Engineer: A phenylalanine sits in a helix just past a short loop of the target, at a site rich in arginine and lysine. The target is holo-[acyl-carrier-protein] synthase from a Marinimicrobia bacterium, or possibly one domain of it.

Target sequence: MISVGTDIVKVSRIKKLLNNERFIHRVYSKKEIDYCLSRPYPELSFSGKFAGKEAVKKALYSSGRIKYIPTFKSIQILNKKDFSPFVEIDITGFYQNIVFYISVSHEKNYAIAFVHADIN

Starting minibinder, 78 residues: MSLDEFVDDLEAAAPESLGIDYLRLPRSIADKYRPLFRKYGIRPKQDGDGYRVSLADSEYNPDDLLVILLILFADDNQ

Analyst: All structures and binding effects here are computed, and none is measured. The starting design has no reliably predicted placement on the target.

Engineer: Is this binder improved by E11D+A74P?

Analyst: It appears not; predicted binding worsens. Neither version docks convincingly, so there are no contacts to explain the drop. Proline tends to disrupt helices and could do so in the binder's third helix, but its effect can't be separated from that of the shorter acid in the first. The starting design remains the incumbent.

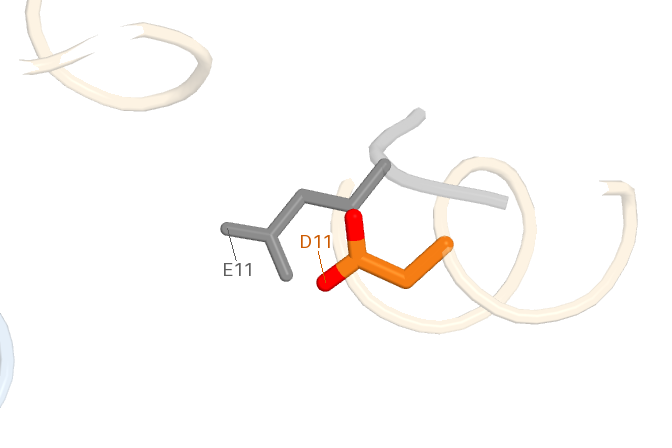
E11D, with the old binder laid onto the new pose and no target residue near enough to draw; close-ups show old side chains in gray, new ones in orange and target residues in blue. These views use one predicted model apiece and draw its polar contacts as dashes; only those that persist from model to model count as bonds in the text.

Engineer: For A56P+D75E, which way does binding move?

Analyst: Sharply upward in the prediction, and this becomes the incumbent. The binder now has a credible pose, in which its E75, in the third helix, lies against target R13 and forms a salt bridge. Glutamate's extra carbon may supply reach that aspartate lacks. Binder P56 makes no consistent target contact, though it could stiffen its loop, so the credit belongs to the pair.

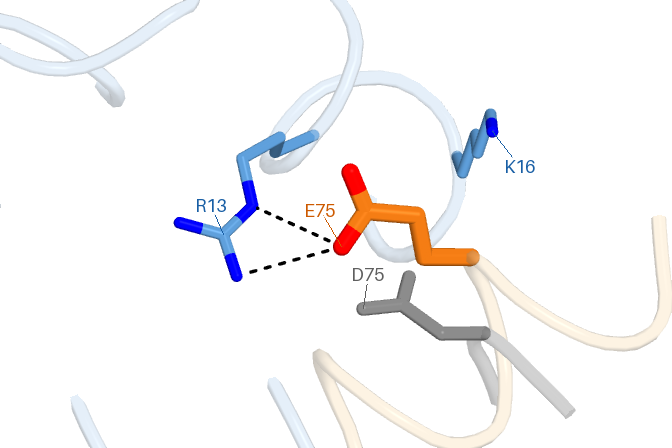
D75E, shown with target R13 and K16.

Engineer: Tell me whether E11R+L66K improves affinity.

Analyst: No, predicted affinity drops steeply. In the incumbent, binder E11 forms salt bridges with target R22 and R26, while binder L66 rests against R26. The variant has no dependable pose. Both substitutions bring positive charge toward those arginines, so repulsion is a likely cause, although either could be doing most of the damage.

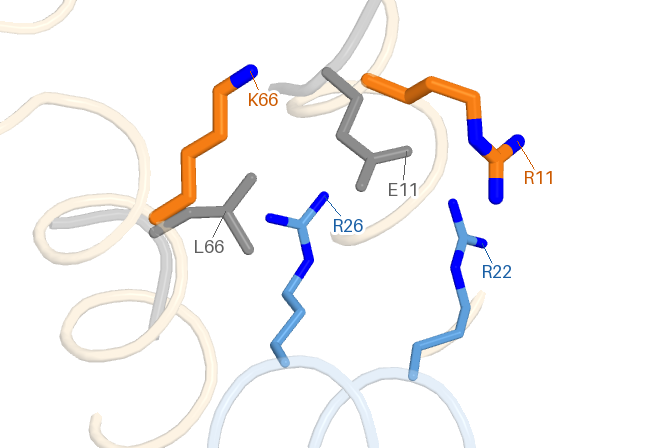
E11R+L66K near target R22 and R26, with the variant laid onto the earlier design's pose.

Engineer: Good or bad for binding: I68F+A74I?

Analyst: Bad, as modelled. Both lie in the third helix. Binder F68 still meets target F72, as the isoleucine does, and binder I74 adds target N20 to alanine's contact with L17. Elsewhere, binder L3, Y60 and I71 lose their packing against target L17, F72 and F50, respectively. The added bulk may keep the neighbouring side chains from settling in.

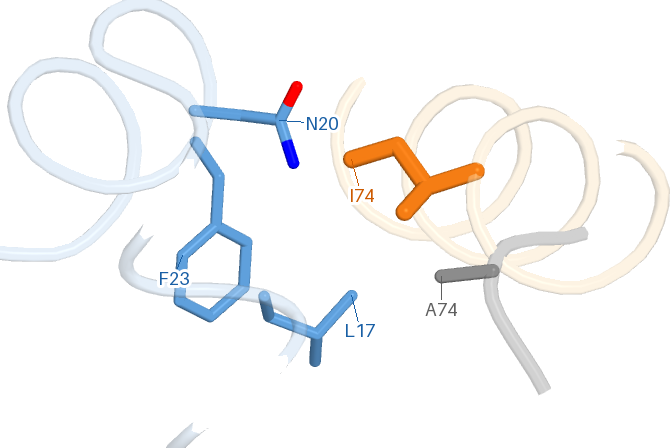
A74I, shown with target L17, N20 and F23.

Engineer: Does D64I improve the binder?

Analyst: It appears not; computed binding worsens greatly. Binder D64, in the third helix, forms a salt bridge with target K57, fits against T71 and F72, and hydrogen-bonds to the backbone of F72. Isoleucine's side chain can make neither polar interaction, and the variant has no trustworthy pose. As a lone substitution, it suggests that this aspartate is an anchor.

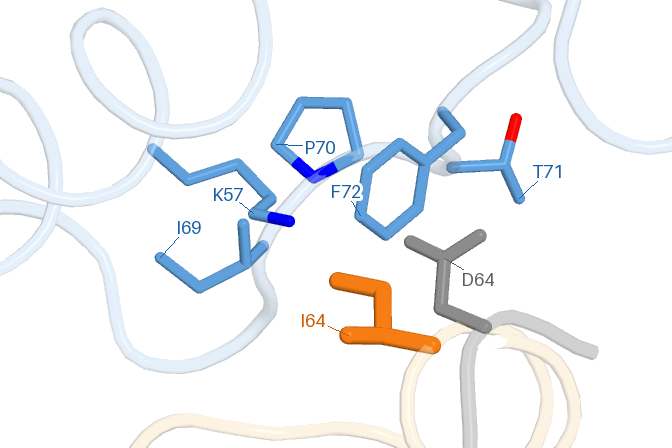
D64I, shown with target K57, I69, P70, T71 and F72.

Engineer: What is the direction of any change with E59P+L72Y?

Analyst: Upward: predicted binding improves, and the pair joins the incumbent. Binder E59, in a loop, only grazes target Y61, whereas proline packs against it, a common pairing of proline and aromatic rings. Binder position 72, in the third helix, just brushes target R13 as either leucine or tyrosine. Binder D4 also gains a salt bridge with target R22, and binder Y60 settles against target E54. The proline offers the more visible explanation, but it isn't tested alone.

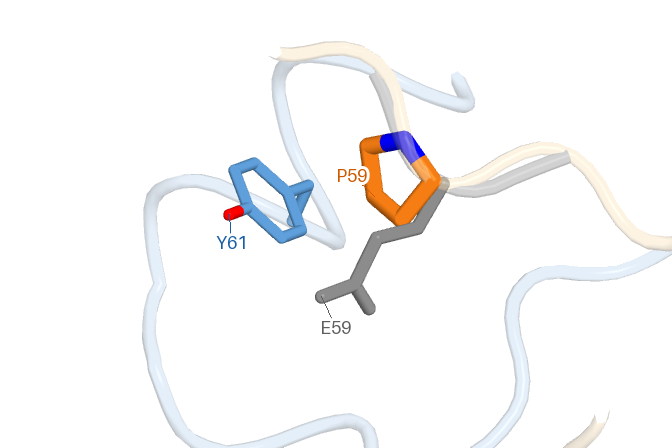
E59P, shown with target Y61.

Engineer: Does affinity rise with L18V+S28E?

Analyst: No, predicted affinity is about steady, and the incumbent stays. Binder L18, in a loop, leans on target Y68, and the shorter valine doesn't maintain that contact. Binder position 28, in the second helix, has no lasting target contact before or after. The contact with Y68 seems to count for little, unless the other substitution offsets its loss.

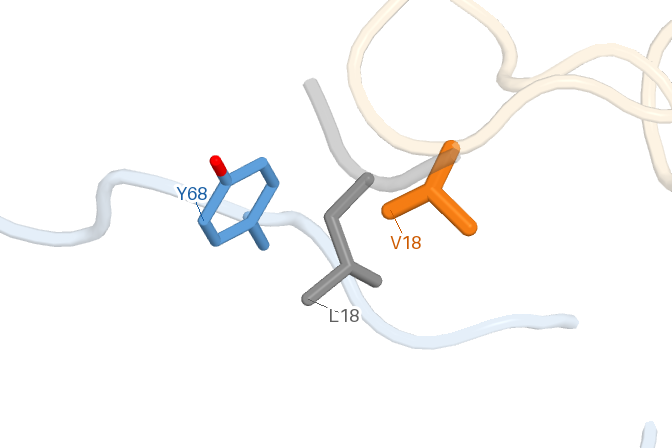
L18V, shown with target Y68.

Engineer: Is G19V+E75Q good or bad for binding?

Analyst: Very bad, by the prediction. Binder G19 only skims target Y68, while binder E75 holds the salt bridge to target R13. With both replaced, no convincing pose remains. Glutamine keeps the length but drops the charge, which would fit a need for an acid that can reach R13. Valine may also strain a loop shape that glycine allows.

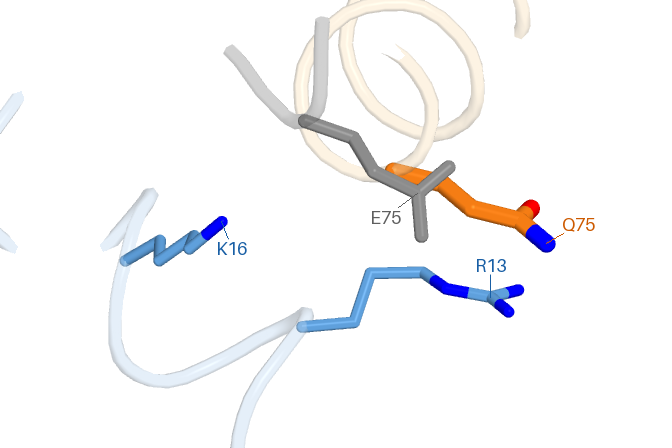
E75Q, shown with target R13 and K16.

Engineer: Is the binder improved by Y60F+Y72F?

Analyst: It appears not; modelled binding is far weaker. Binder Y60, in a loop, hydrogen-bonds to target E54 and packs against E54 and F72. Phenylalanine there gives up these contacts and merely grazes target K57. The binder's position 72 remains at the fringe of target R13. Binder D4 also trades its salt bridge with target R22 for a hydrogen bond to N20. Each substitution removes a hydroxyl, and the contacts point to Y60's as the costlier loss without proving it.

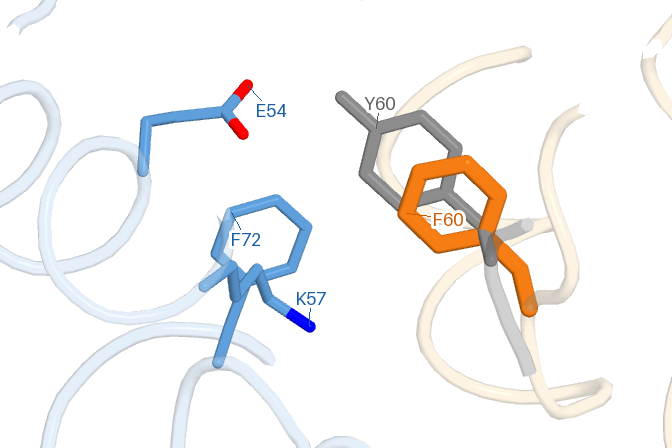
Y60F, shown with target E54, K57 and F72.

Engineer: Which direction does V7N take binding?

Analyst: Steeply downward, as computed. Binder V7, in the first helix, lies against target R22, while asparagine only brushes target N20. Binder D4 loses its bridge to R22, and binder Y60 loses its hold on target E54. New contacts, from binder L55 to target Y68 and binder P59 to target I69, don't compensate. The binder seems to shift without a nonpolar group against R22, whose long stem offers a hydrocarbon surface.

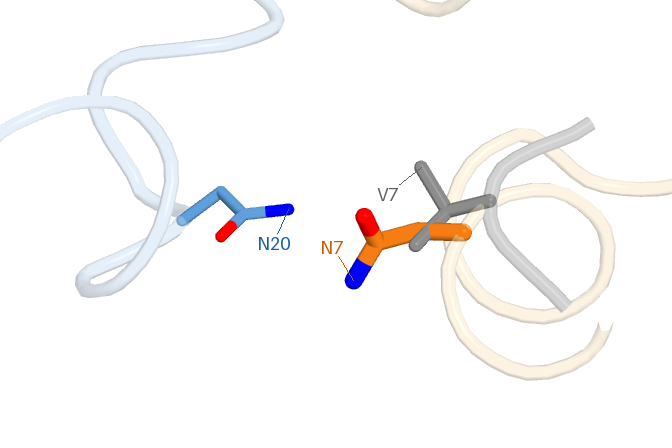
V7N near target N20, with the old binder laid onto the new pose.

Engineer: Tell me whether D64F improves affinity.

Analyst: No, predicted affinity drops. The ring spreads across target E54, K57, T71, F72 and I75, but aspartate's salt bridge and backbone hydrogen bond are gone. Binder D63 takes over the bond to the target's F72 backbone and touches T71, which may soften the loss compared with D64I. Meanwhile binder D4 loses target R22, and binder Y60 loses target E54. Broader packing apparently can't replace well-placed polar interactions here.

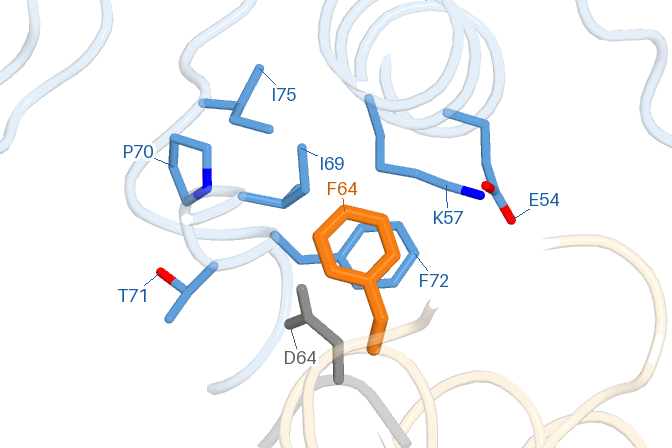
D64F, shown with target E54, K57, I69, P70, T71, F72 and I75.

Engineer: Good or bad for binding: V7I?

Analyst: Good, as predicted, and it enters the incumbent. Isoleucine keeps valine's packing on target R22, while binder D4 gains a hydrogen bond to target N20 and binder L70 reaches target L17. Taken with V7N, this suggests that the position needs a nonpolar side chain and that an extra carbon improves the fit.

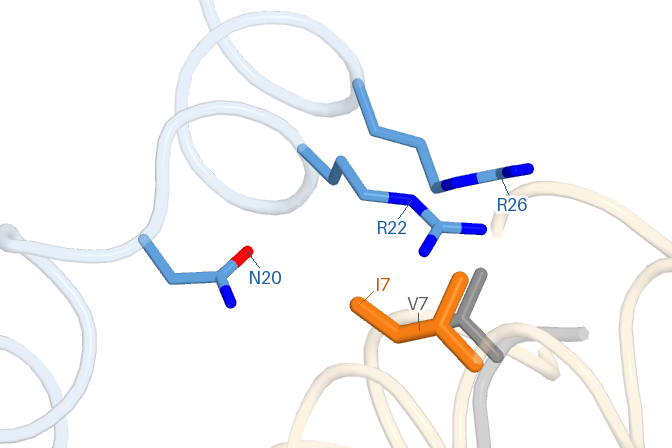
V7I, shown with target N20, R22 and R26.

Engineer: Does A74L improve the binder?

Analyst: It appears not; predicted binding worsens greatly. Leucine touches target K16 and L17, just as alanine does, but binder L70 loses target L17 and F23, and binder I71 loses F23 too. The larger side chain probably props the third helix away from this hydrophobic patch, which fits the losses around A74I earlier.

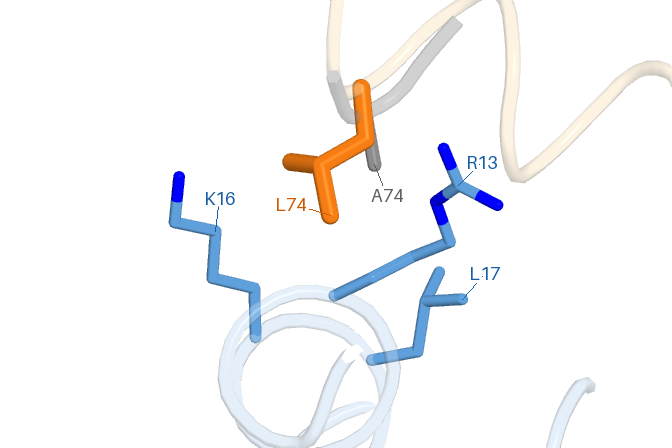
A74L, shown with target R13, K16 and L17.

Engineer: For D4W+A74I, which way does binding go?

Analyst: Far downward in the model. In the incumbent, binder D4 in the first helix hydrogen-bonds to target N20, and binder A74 sits against target K16 and L17. The variant has no reliable placement. Crowding at position 74 is again plausible, and tryptophan puts a large ring in place of a small acid near target R22. Their shares of the loss are unknown.

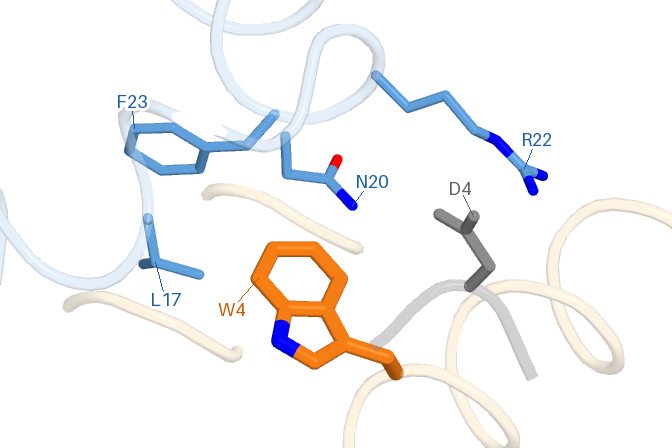
D4W near target L17, N20, R22 and F23, with the variant laid onto the earlier design's pose.

Engineer: Does D64L+I68K raise affinity?

Analyst: No, computed affinity falls a long way. Of aspartate's interactions, binder L64 keeps only the packing on target F72. Binder K68 forms a salt bridge with target E54 in place of isoleucine's contact with F72. Binder Y60 loses its bond to E54 and its packing on F72, moving to target Y61, which binder P59 leaves. Binder D63 picks up target K57, and binder D4 gains a backbone hydrogen bond with target R22. Losing D64 could explain much of the drop, and lysine may also compete with Y60 for E54.

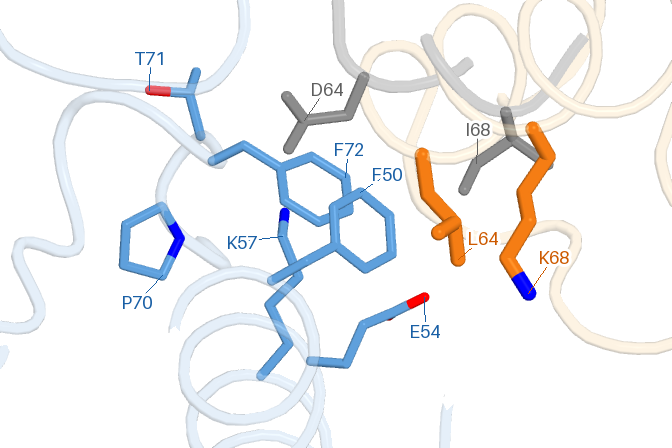
D64L+I68K, shown with target F50, E54, K57, P70, T71 and F72.

Engineer: Is S58L good or bad for binding?

Analyst: Good, in the prediction, and it is carried into the incumbent. The serine in this binder loop has no regular target contact, whereas leucine reaches the target's K58 and Y61. Binder P59 adds packing on target I69, and binder E75 on target R13. Leucine probably helps by covering a lysine stem and an aromatic ring that serine is too small to reach.

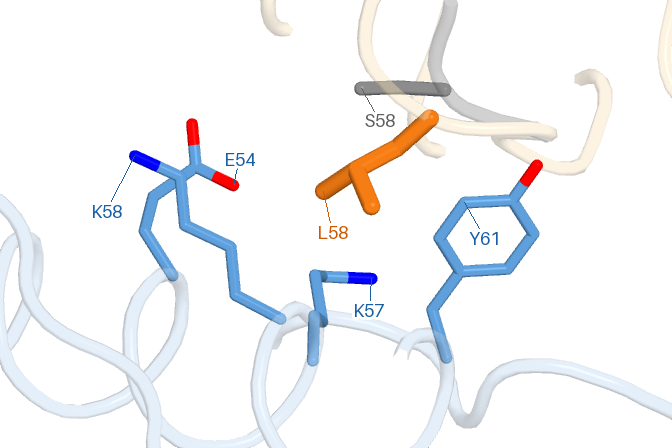
S58L, shown with target E54, K57, K58 and Y61.

Engineer: Is the binder improved by I20K+R38E?

Analyst: It appears not; predicted binding hardly changes, so the incumbent stands. Binder position 20 is in a loop and position 38 in the second helix, and neither keeps up contact with the target before or after. That probably explains why such large changes in chemistry matter so little.

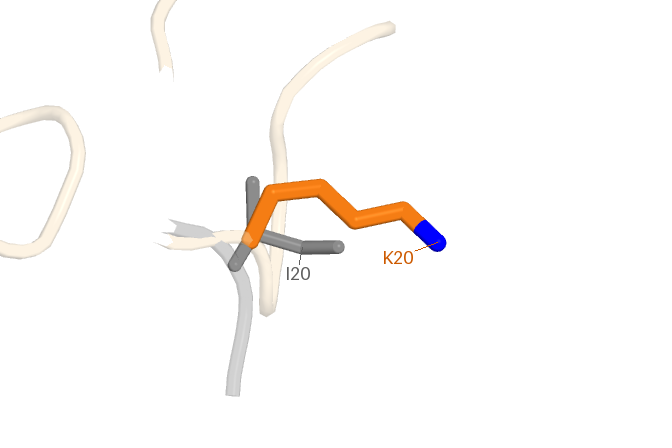
I20K, with no target residue near enough to draw.

Engineer: Which design comes out best overall?

Analyst: The one carrying V7I+A56P+S58L+E59P+L72Y+D75E. It has a confidently modelled interface and is predicted to bind far better than the start.

Final sequence: MSLDEFIDDLEAAAPESLGIDYLRLPRSIADKYRPLFRKYGIRPKQDGDGYRVSLPDLPYNPDDLLVILLIYFAEDNQ

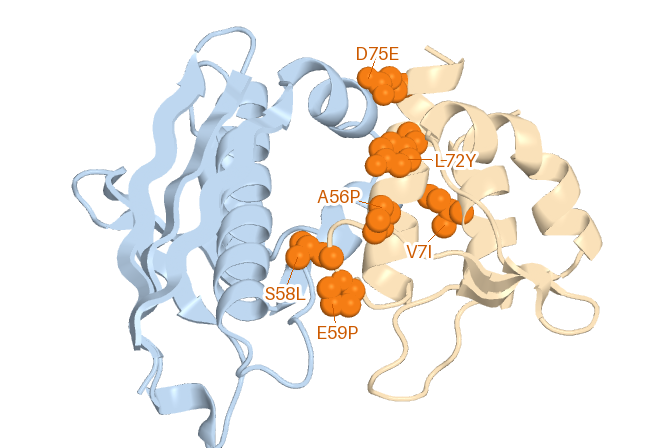
The whole final complex, with the target pale blue, the binder pale orange and side chains that differ from the start as orange spheres.

Engineer: What does this target want from a binder?

Analyst: The predictions favor acids facing its positive charges, arranged around a close-fitting nonpolar core. Binder D64 pairs with target K57 and the F72 backbone, and binder E75 reaches target R13. Binder D4, D8 and E11 meet target R22, while binder E11 and D63 meet target R26. In the core, binder V67, I68, L70 and I71 together cover target L17, F23, V27, F50 and F72, though their individual contributions aren't isolated.

The predictions also favor a small residue at binder position 74, isoleucine at 7 against target R22, and tyrosine at 60 to hydrogen-bond with target E54. Leucine at binder position 58 and proline at 59 suit target Y61. They argue against hydrophobic replacements for binder D64, bulk at 74 and a small polar residue at 7. On the weaker evidence of paired substitutions, they also disfavor positive charge facing target R22 and R26, and removing either the charge of binder E75 or the hydroxyl of binder Y60.